Side-chain swaps in a minibinder against MraZ

The starting design is an 83-residue minibinder whose two helices, joined by a short loop, lie against the transcriptional regulator MraZ from an Acidobacteriota bacterium.

Starting design: VTEADLRRAQRHLARLRRDFRARFEEFKEVEQRLLDMDADEVDPALQALHERMARELQGMRVAINEAKTEVNELKLELARQAA

Target: MLRGNFPAKLDAQGRIKIPTAHRKYIFEQYGPELYITSITGENLLIYPFREWEEIEAKLSMPPKMLPEKEKFLLRANFYGQASSMDKQGRVLIQTHLREAAQVDGEVAVMGYLTYLQVWNRERVQNLLKSDPYTNEDATALAELGI

Here is the predicted structure of the unmutated complex.
Amino acid sequence: MLRGNFPAKLDAQGRIKIPTAHRKYIFEQYGPELYITSITGENLLIYPFREWEEIEAKLSMPPKMLPEKEKFLLRANFYGQASSMDKQGRVLIQTHLREAAQVDGEVAVMGYLTYLQVWNRERVQNLLKSDPYTNEDATALAELGI
Amino acid sequence: VTEADLRRAQRHLARLRRDFRARFEEFKEVEQRLLDMDADEVDPALQALHERMARELQGMRVAINEAKTEVNELKLELARQAA
């Protein structure tokens, strides 16, 4: 599983080096092929290509006319790019995607079990302060044994 | 719907996947060229090629997804007809 938060930098040409722990896991479990997109416009989502194929398979299942699926697919396809990671862990992010995801410079690369999220470092820090984890959140997860 | 219809759809899907894989290998070569450039080097033609290939790959993925849906629908109809 992809876990943890590691710092990285996105340079002016859109190059980012995936942190070593994530790079090793992705190469070992999947290979170099990636799909990169943004759904919310708040971050990048970096999927190993096989994981993205699983999402597409689920979206192809009934119900086909679910409005939430259409909203997701519109964003995933409009912003998304096929990509790959080289042996050094470098990935190239196109300008339109960096702009859509509001990422540049200092970023946090965080594991979300099957994929990575990349956030502008200051923006995610501000989000954590403005949207604190509540007792209601804890109660909901306790019902799942978390 | 017949078994022949399903086999035809499956062959079409297989063809689309093969074409995607070949194009993706070419795309990885273009990405490597861009990644290997010096920090101050700019090649607008290569950048434009990278963008066009990414859009082409995305279009090929859409076609693959449509073909996968067709295969799945034919499988379900054949199962319904057998019941």

Helix 1 of the binder runs mainly along the target's strands. Binder F20, F24 and F27 cover target F49, E33, A82 and S83, binder E31 hydrogen-bonds to target S83 and S84, and binder L34 and L35 meet target L92. The loop reaches target Q13 and R15, while helix 2 runs from target Q94 past N77 to E56 and K64.

All structures and changes in binding described here are computed predictions, not measurements. Each step makes one or two swaps in the template, meaning the best design so far, and is compared with it. Swaps always name binder residues.

Step 1. What's the predicted binding outcome of K28Y/A54L? Result: A large reduction. In the template, K28 on helix 1 forms a salt bridge with target E33 and rests against target S84, while A54 on helix 2 only grazes target Q94. The variant cannot be placed reliably on the target. Losing the charge pair or adding bulk could be responsible, but the swaps cannot be judged separately, and neither is kept.

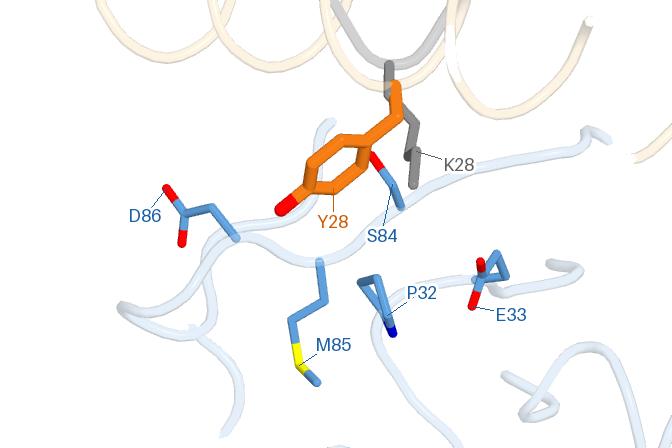
K28Y near target E33, S84 and D86, with the old side chain in gray, the new one in orange and target residues in blue. Each close-up shows one of several predicted models, with close polar atoms joined by dashes; the description keeps to bonds found in a majority of the models.

Step 2. Is the L35E variant worth pursuing for binding? Result: No, it is predicted to bind far worse. Binder L35, at the end of helix 1, nestles among target R15, D86, R90 and L92, and its backbone hydrogen-bonds to both arginines. Glutamate might seem a natural partner for them, yet no dependable binding position emerges. The site probably favors a nonpolar group against target L92 and the arginine stems, and target D86 may repel an acid. The template keeps L35.

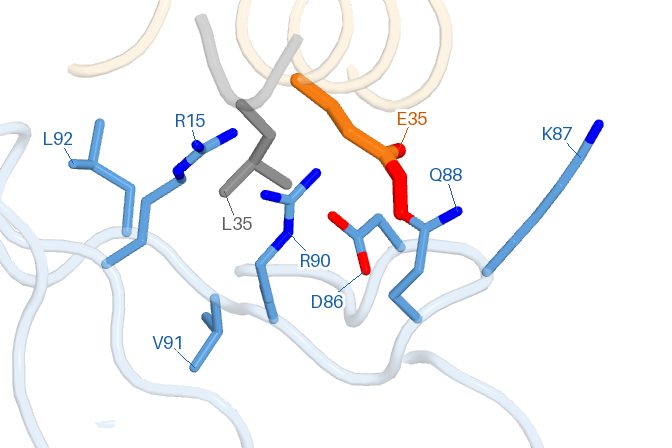
L35E among target R15, D86, R90 and L92.

Step 3. Does A39E compromise recognition of the target? Result: No, predicted recognition is essentially unaffected. Binder A39, in the loop, makes a backbone hydrogen bond to target Q13. The glutamate only brushes target Q13 and R15, forming no salt bridge with the arginine, so its charge appears to go unused. The swap is not carried forward.

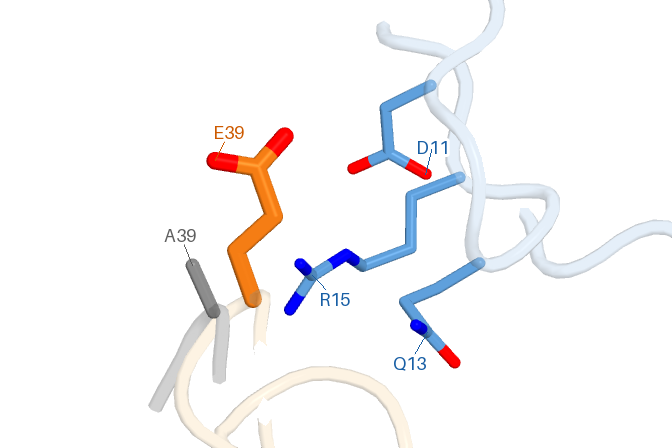
A39E beside target D11, Q13 and R15.

Step 4. What does D36T do to predicted binding? Result: It reduces it. Binder D36, on helix 1, forms a salt bridge with target R90, which threonine hardly reaches. The backbone hydrogen bond from binder L35 to that arginine also disappears, and a new contact between binder A39 and target Q13 apparently does not compensate. The aspartate may hold the arginine in place for its neighbor, and it stays.

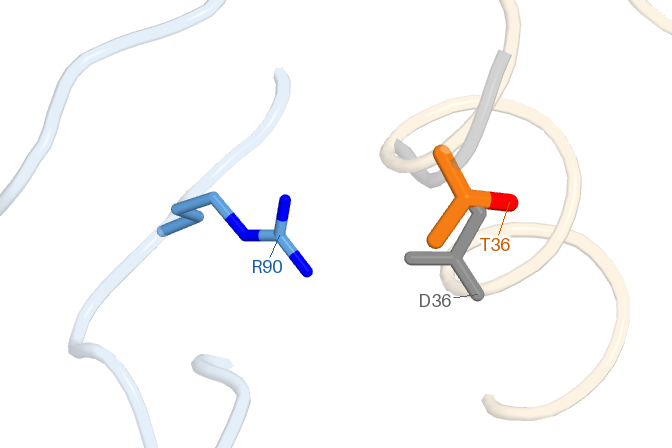
D36T next to target R90.

Step 5. Is F24L worth pursuing for binding? Result: No, modelled binding is weaker. Binder F24, on helix 1, spans target E33 and A82. Leucine keeps the contact with E33 but loses A82, which suggests that being nonpolar is not enough here and that reach matters too. The template is unchanged.

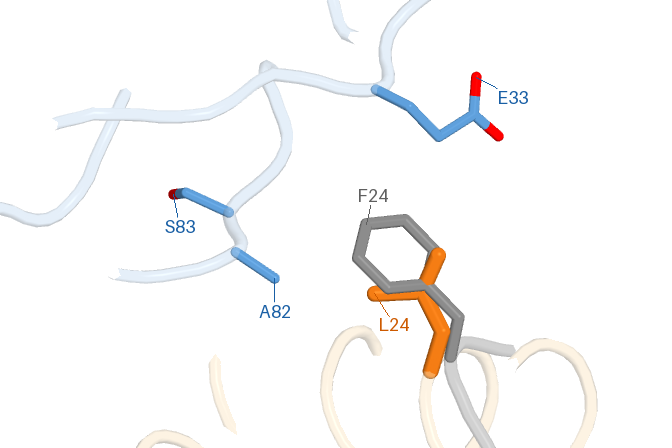
F24L with target E33, A82 and S83.

Step 6. Does F20L/H50K compromise recognition of the target? Result: Yes, predicted recognition is severely compromised. In the template, F20 on helix 1 leans on target F49, and H50 on helix 2 lies against target L92 and Q94, hydrogen-bonding to the latter. With both rings replaced, the way the binder sits becomes uncertain. A lost aromatic contact or a charge beside target L92 could each explain this, and both swaps are dropped.

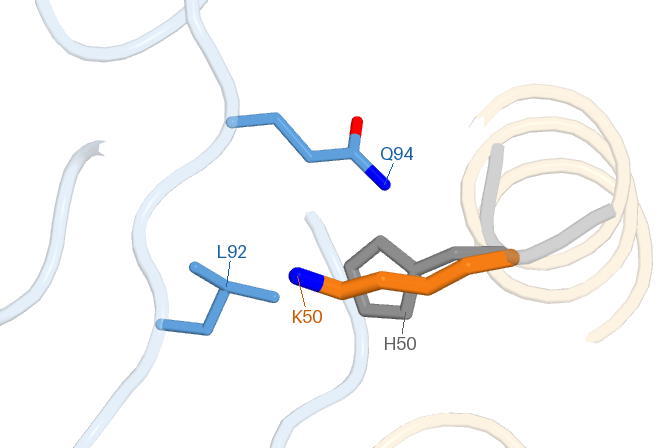
H50K near target L92 and Q94, with the variant laid onto the earlier design's pose.

Step 7. What's the computed binding outcome of F24G? Result: A reduction. Glycine makes no lasting contact where the ring met target E33 and A82. The effect spreads along helix 1, as binder F20 leaves target F49 and binder F27 leaves target A82. Binder E25 also moves away from the like charge of target E33, but any relief seems insufficient. A large side chain at position 24 probably helps seat this stretch, and glycine may also loosen the helix. F24 stays.

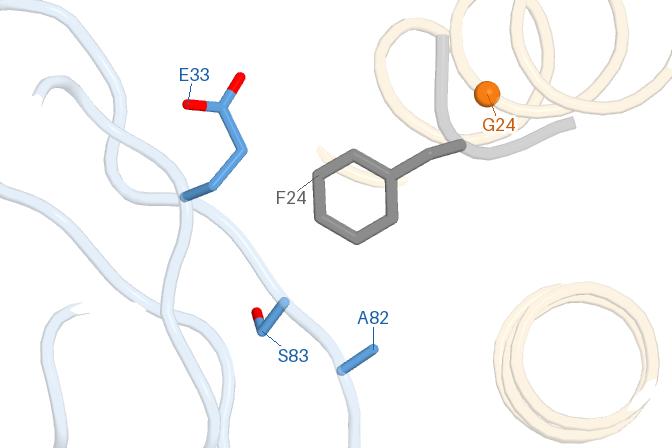
F24G with target E33, A82 and S83.

Step 8. Is the L35F variant worth pursuing? Result: No, it is expected to bind far worse. Phenylalanine preserves the nonpolar character of the leucine lodged among target R15, D86, R90 and L92, yet the variant finds no convincing seat. The likely lesson is that shape matters too, with a broad, rigid ring fitting this space poorly. The swap is discarded.

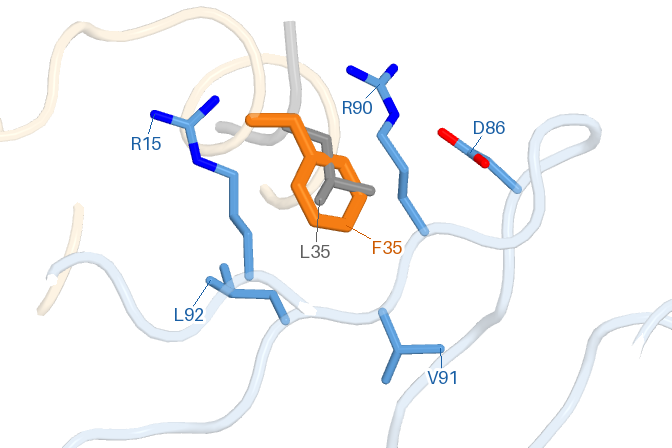
L35F among target R15, D86, R90, V91 and L92.

Step 9. Does F27H/A39D compromise recognition of the target? Result: No, predicted recognition improves greatly. In the loop, binder D39 keeps the backbone hydrogen bond to target Q13 and adds a salt bridge with target R15, despite the nearby negative charge of target D11. On helix 1, H27 only skims target A82, where F27 lay against A82 and S83. Elsewhere, binder F24 gains contact with target F49, binder K28 settles against target E33, and binder Q58 hydrogen-bonds to the backbone of target G80. Binder H50 loses its hydrogen bond to target Q94, and binder L57 leaves target A82. The salt bridge and the reseating are both plausible causes, but neither swap is tested alone. This variant becomes the template.

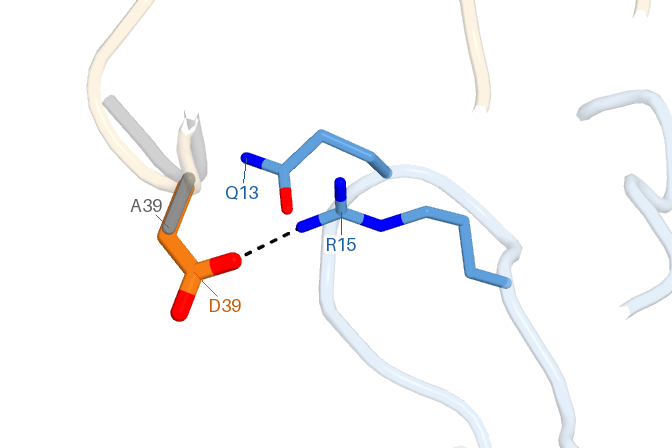
A39D beside target Q13 and R15.

Step 10. What's the predicted binding outcome of T69V? Result: No meaningful shift. Binder T69, on helix 2, touches target K64, and valine touches target S60 as well. Binder N72 gains a hydrogen bond to that serine while binder K68 loses contact with it. These changes may roughly cancel, and the template keeps T69.

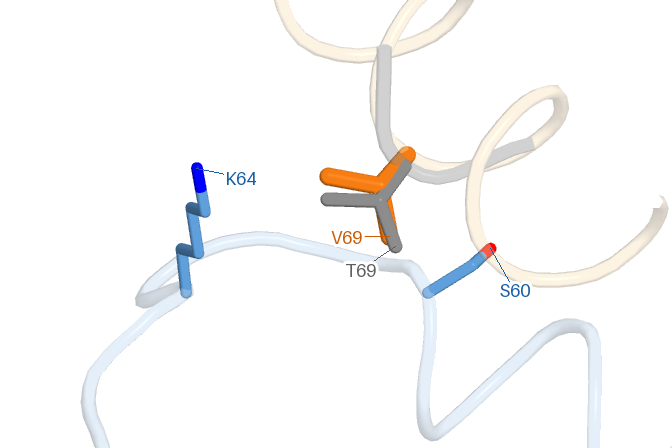
T69V with target S60 and K64.

Step 11. Is L35A worth pursuing for binding? Result: No, computed binding is far weaker. Alanine retains contact with target D86 but gives up R15, R90 and L92, including the backbone hydrogen bonds to the arginines. Binder L34 also parts from target L92, and binder D36 loses its salt bridge with target R90. The leucine appears to anchor the whole end of helix 1, and it remains in the template.

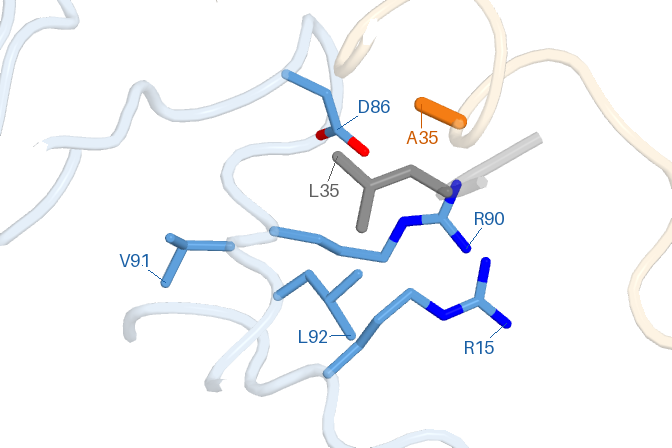
L35A among target R15, D86, R90 and L92.

Step 12. Does E31K/K68H compromise recognition? Result: Yes, the prediction is a severe loss. In the template, E31 on helix 1 hydrogen-bonds to target S83 and the backbone of S84, while K68 on helix 2 rests on target S60. The variant yields no trustworthy arrangement to inspect. Lysine cannot accept hydrogen bonds as a carboxylate does, which makes E31K a reasonable suspect, though K68H may contribute. Neither is kept.

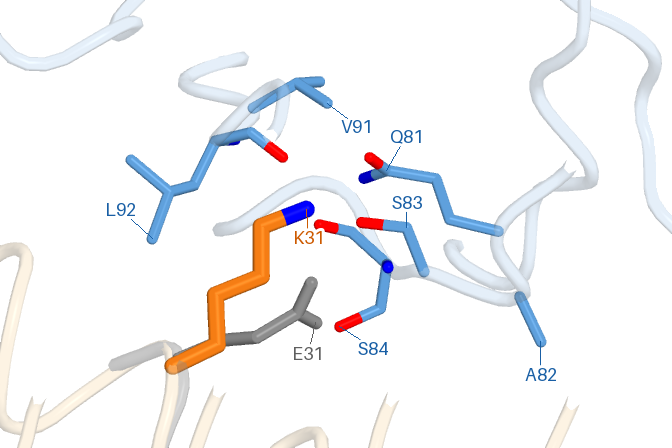
E31K near target A82, S83, S84 and L92, with the variant laid onto the earlier design's pose.

Step 13. What's the modelled binding outcome of F24Q/N65K? Result: A large reduction. Binder F24 now lies across target E33, F49, A82 and S83, whereas N65 on helix 2 has only glancing contact with target E56, S60, L73 and N77. The variant's position on the target is unresolved. A polar amide in place of the ring would plausibly weaken the packing, but its effect cannot be separated from that of the new lysine. The template stands.

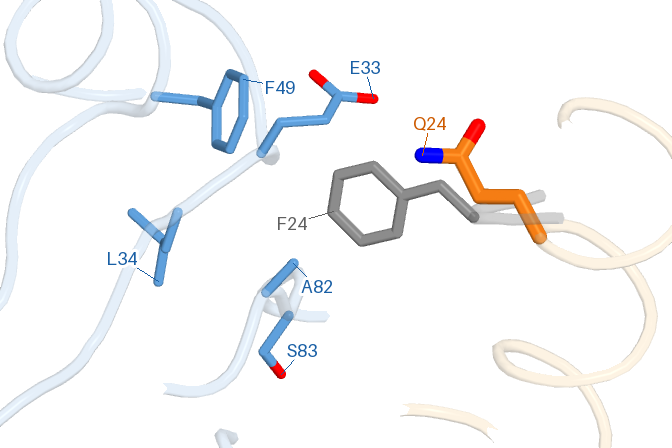
F24Q with target E33, F49, A82 and S83.

Step 14. Is the K68M variant worth pursuing for binding? Result: Yes, it is predicted to bind better. Binder K68 contacts only target S60, whereas methionine lies along target E56, A57 and S60. A flexible, uncharged side chain probably settles onto this helical surface more readily than lysine, whose tip prefers water. Binder N72 also gains a hydrogen bond to target S60, but that bond appears in step 10 without a net benefit, so the packing is the likelier cause. K68M joins the template.

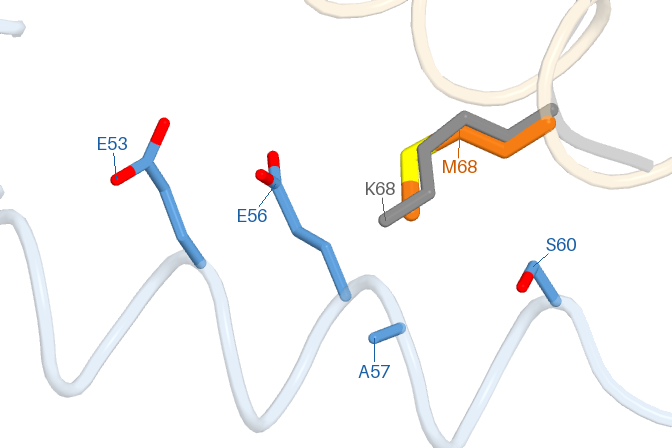
K68M alongside target E53, E56, A57 and S60.

Step 15. Does L34V compromise recognition of the target? Result: No, modelled recognition is about the same. Binder L34, on helix 1, sits against target L92, and the smaller valine does too. This nonpolar contact seems not to need leucine's full length. The template keeps L34.

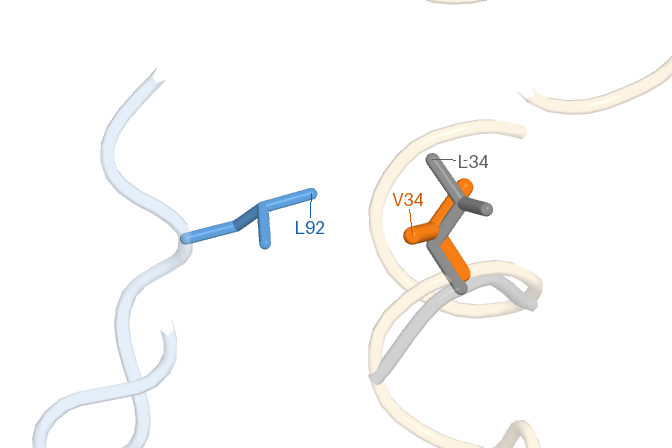
Binder swap L34V against target L92.

Step 16. What's the predicted binding outcome of F24M? Result: No meaningful shift. Methionine holds on to target A82 and S83 but loses E33 and F49, and binder K28 loses both its packing and its salt bridge with target E33. The contacts do not explain why these losses cost so little. One clue is that methionine still reaches target A82, which leucine and glycine do not, although those swaps are made on an earlier template. F24 is retained.

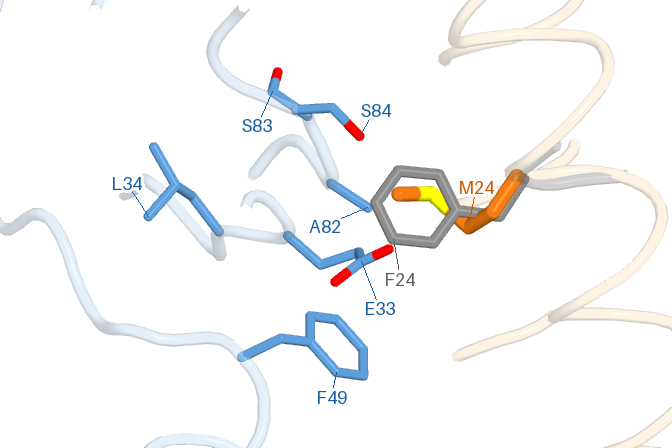
F24M with target E33, F49, A82, S83 and S84.

Step 17. Is L35A worth pursuing now that the template carries M68? Result: No, it is again predicted to bind far worse. Alanine touches target D86 and this time keeps the backbone hydrogen bond to target R90, but the leucine's packing against target R15, R90 and L92 is gone. Binder L34 loses target L92, binder D36 loses its salt bridge with target R90, and binder M37 loses its backbone hydrogen bond to target R15. Better packing on helix 2 evidently does not replace this anchor, so L35 stays.

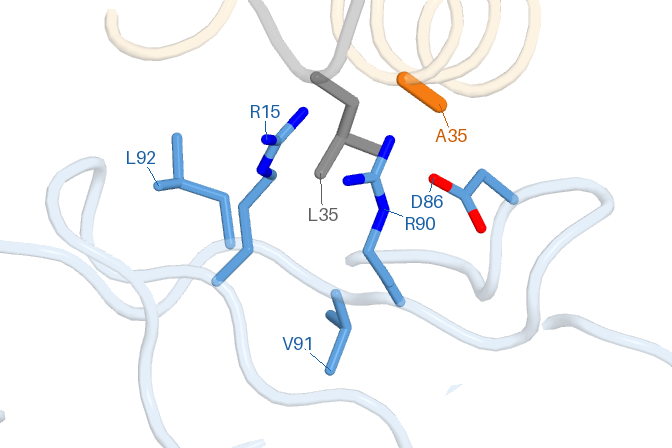
L35A with target R15, D86, R90, V91 and L92.

Step 18. Does L34F compromise recognition of the target? Result: No, predicted recognition hardly changes. Phenylalanine meets target L92 as leucine does, and binder L35 picks up a contact with target V91 without a clear gain. Since both valine and phenylalanine are tolerated, binder position 34 probably lies at a roomy edge of the interface. The swap is not adopted.

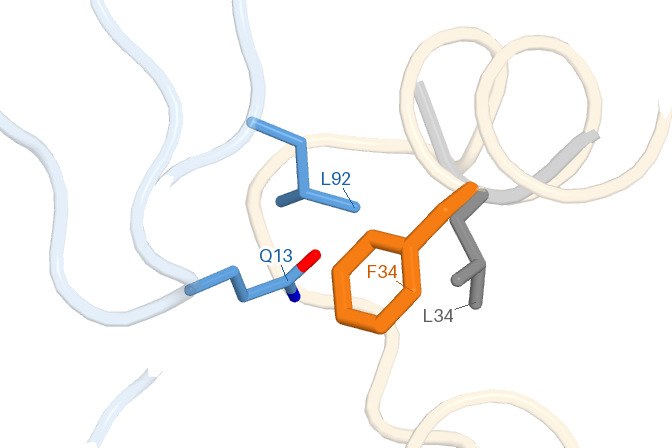
Binder swap L34F near target Q13 and L92.

The best design overall is the template from step 14, carrying F27H/A39D/K68M. It is predicted to bind far better than the starting design, and its interface is modelled with confidence.

Final design: VTEADLRRAQRHLARLRRDFRARFEEHKEVEQRLLDMDDDEVDPALQALHERMARELQGMRVAINEAMTEVNELKLELARQAA

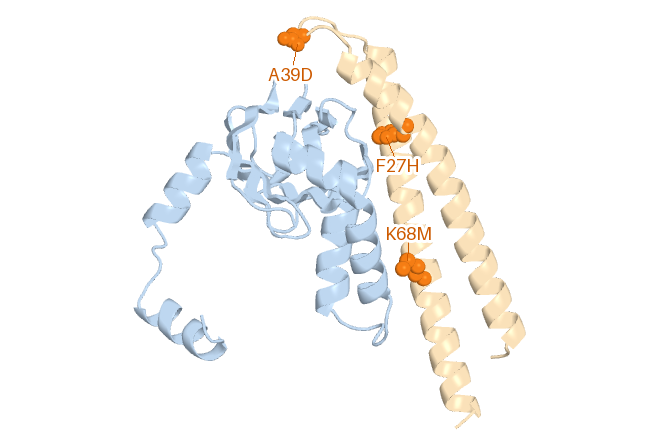
The whole final complex, with the target in pale blue, the binder in pale orange and the side chains that differ from the start as orange spheres.

What does MraZ want from a binder? The predictions most clearly favor leucine at binder position 35, fitted against target R15, R90 and L92. They also favor acidic side chains around it: D36 pairs with target R90, and D39 with target R15, although the benefit of D39 is seen only together with H27. Binder position 24 does best with a long or large nonpolar side chain that reaches target A82, either phenylalanine or methionine. On helix 2, methionine is favored over lysine at position 68, facing target E56, A57 and S60. Binder positions 34 and 69 accept the nonpolar replacements tried, with no predicted gain.

The predictions argue against alanine, phenylalanine or glutamate at binder position 35, leucine or glycine at 24, and threonine at 36. Binder F20, K28, E31 and H50 are prudent to keep for their packing, charge pairing and hydrogen bonds, though the evidence for each comes only from paired swaps.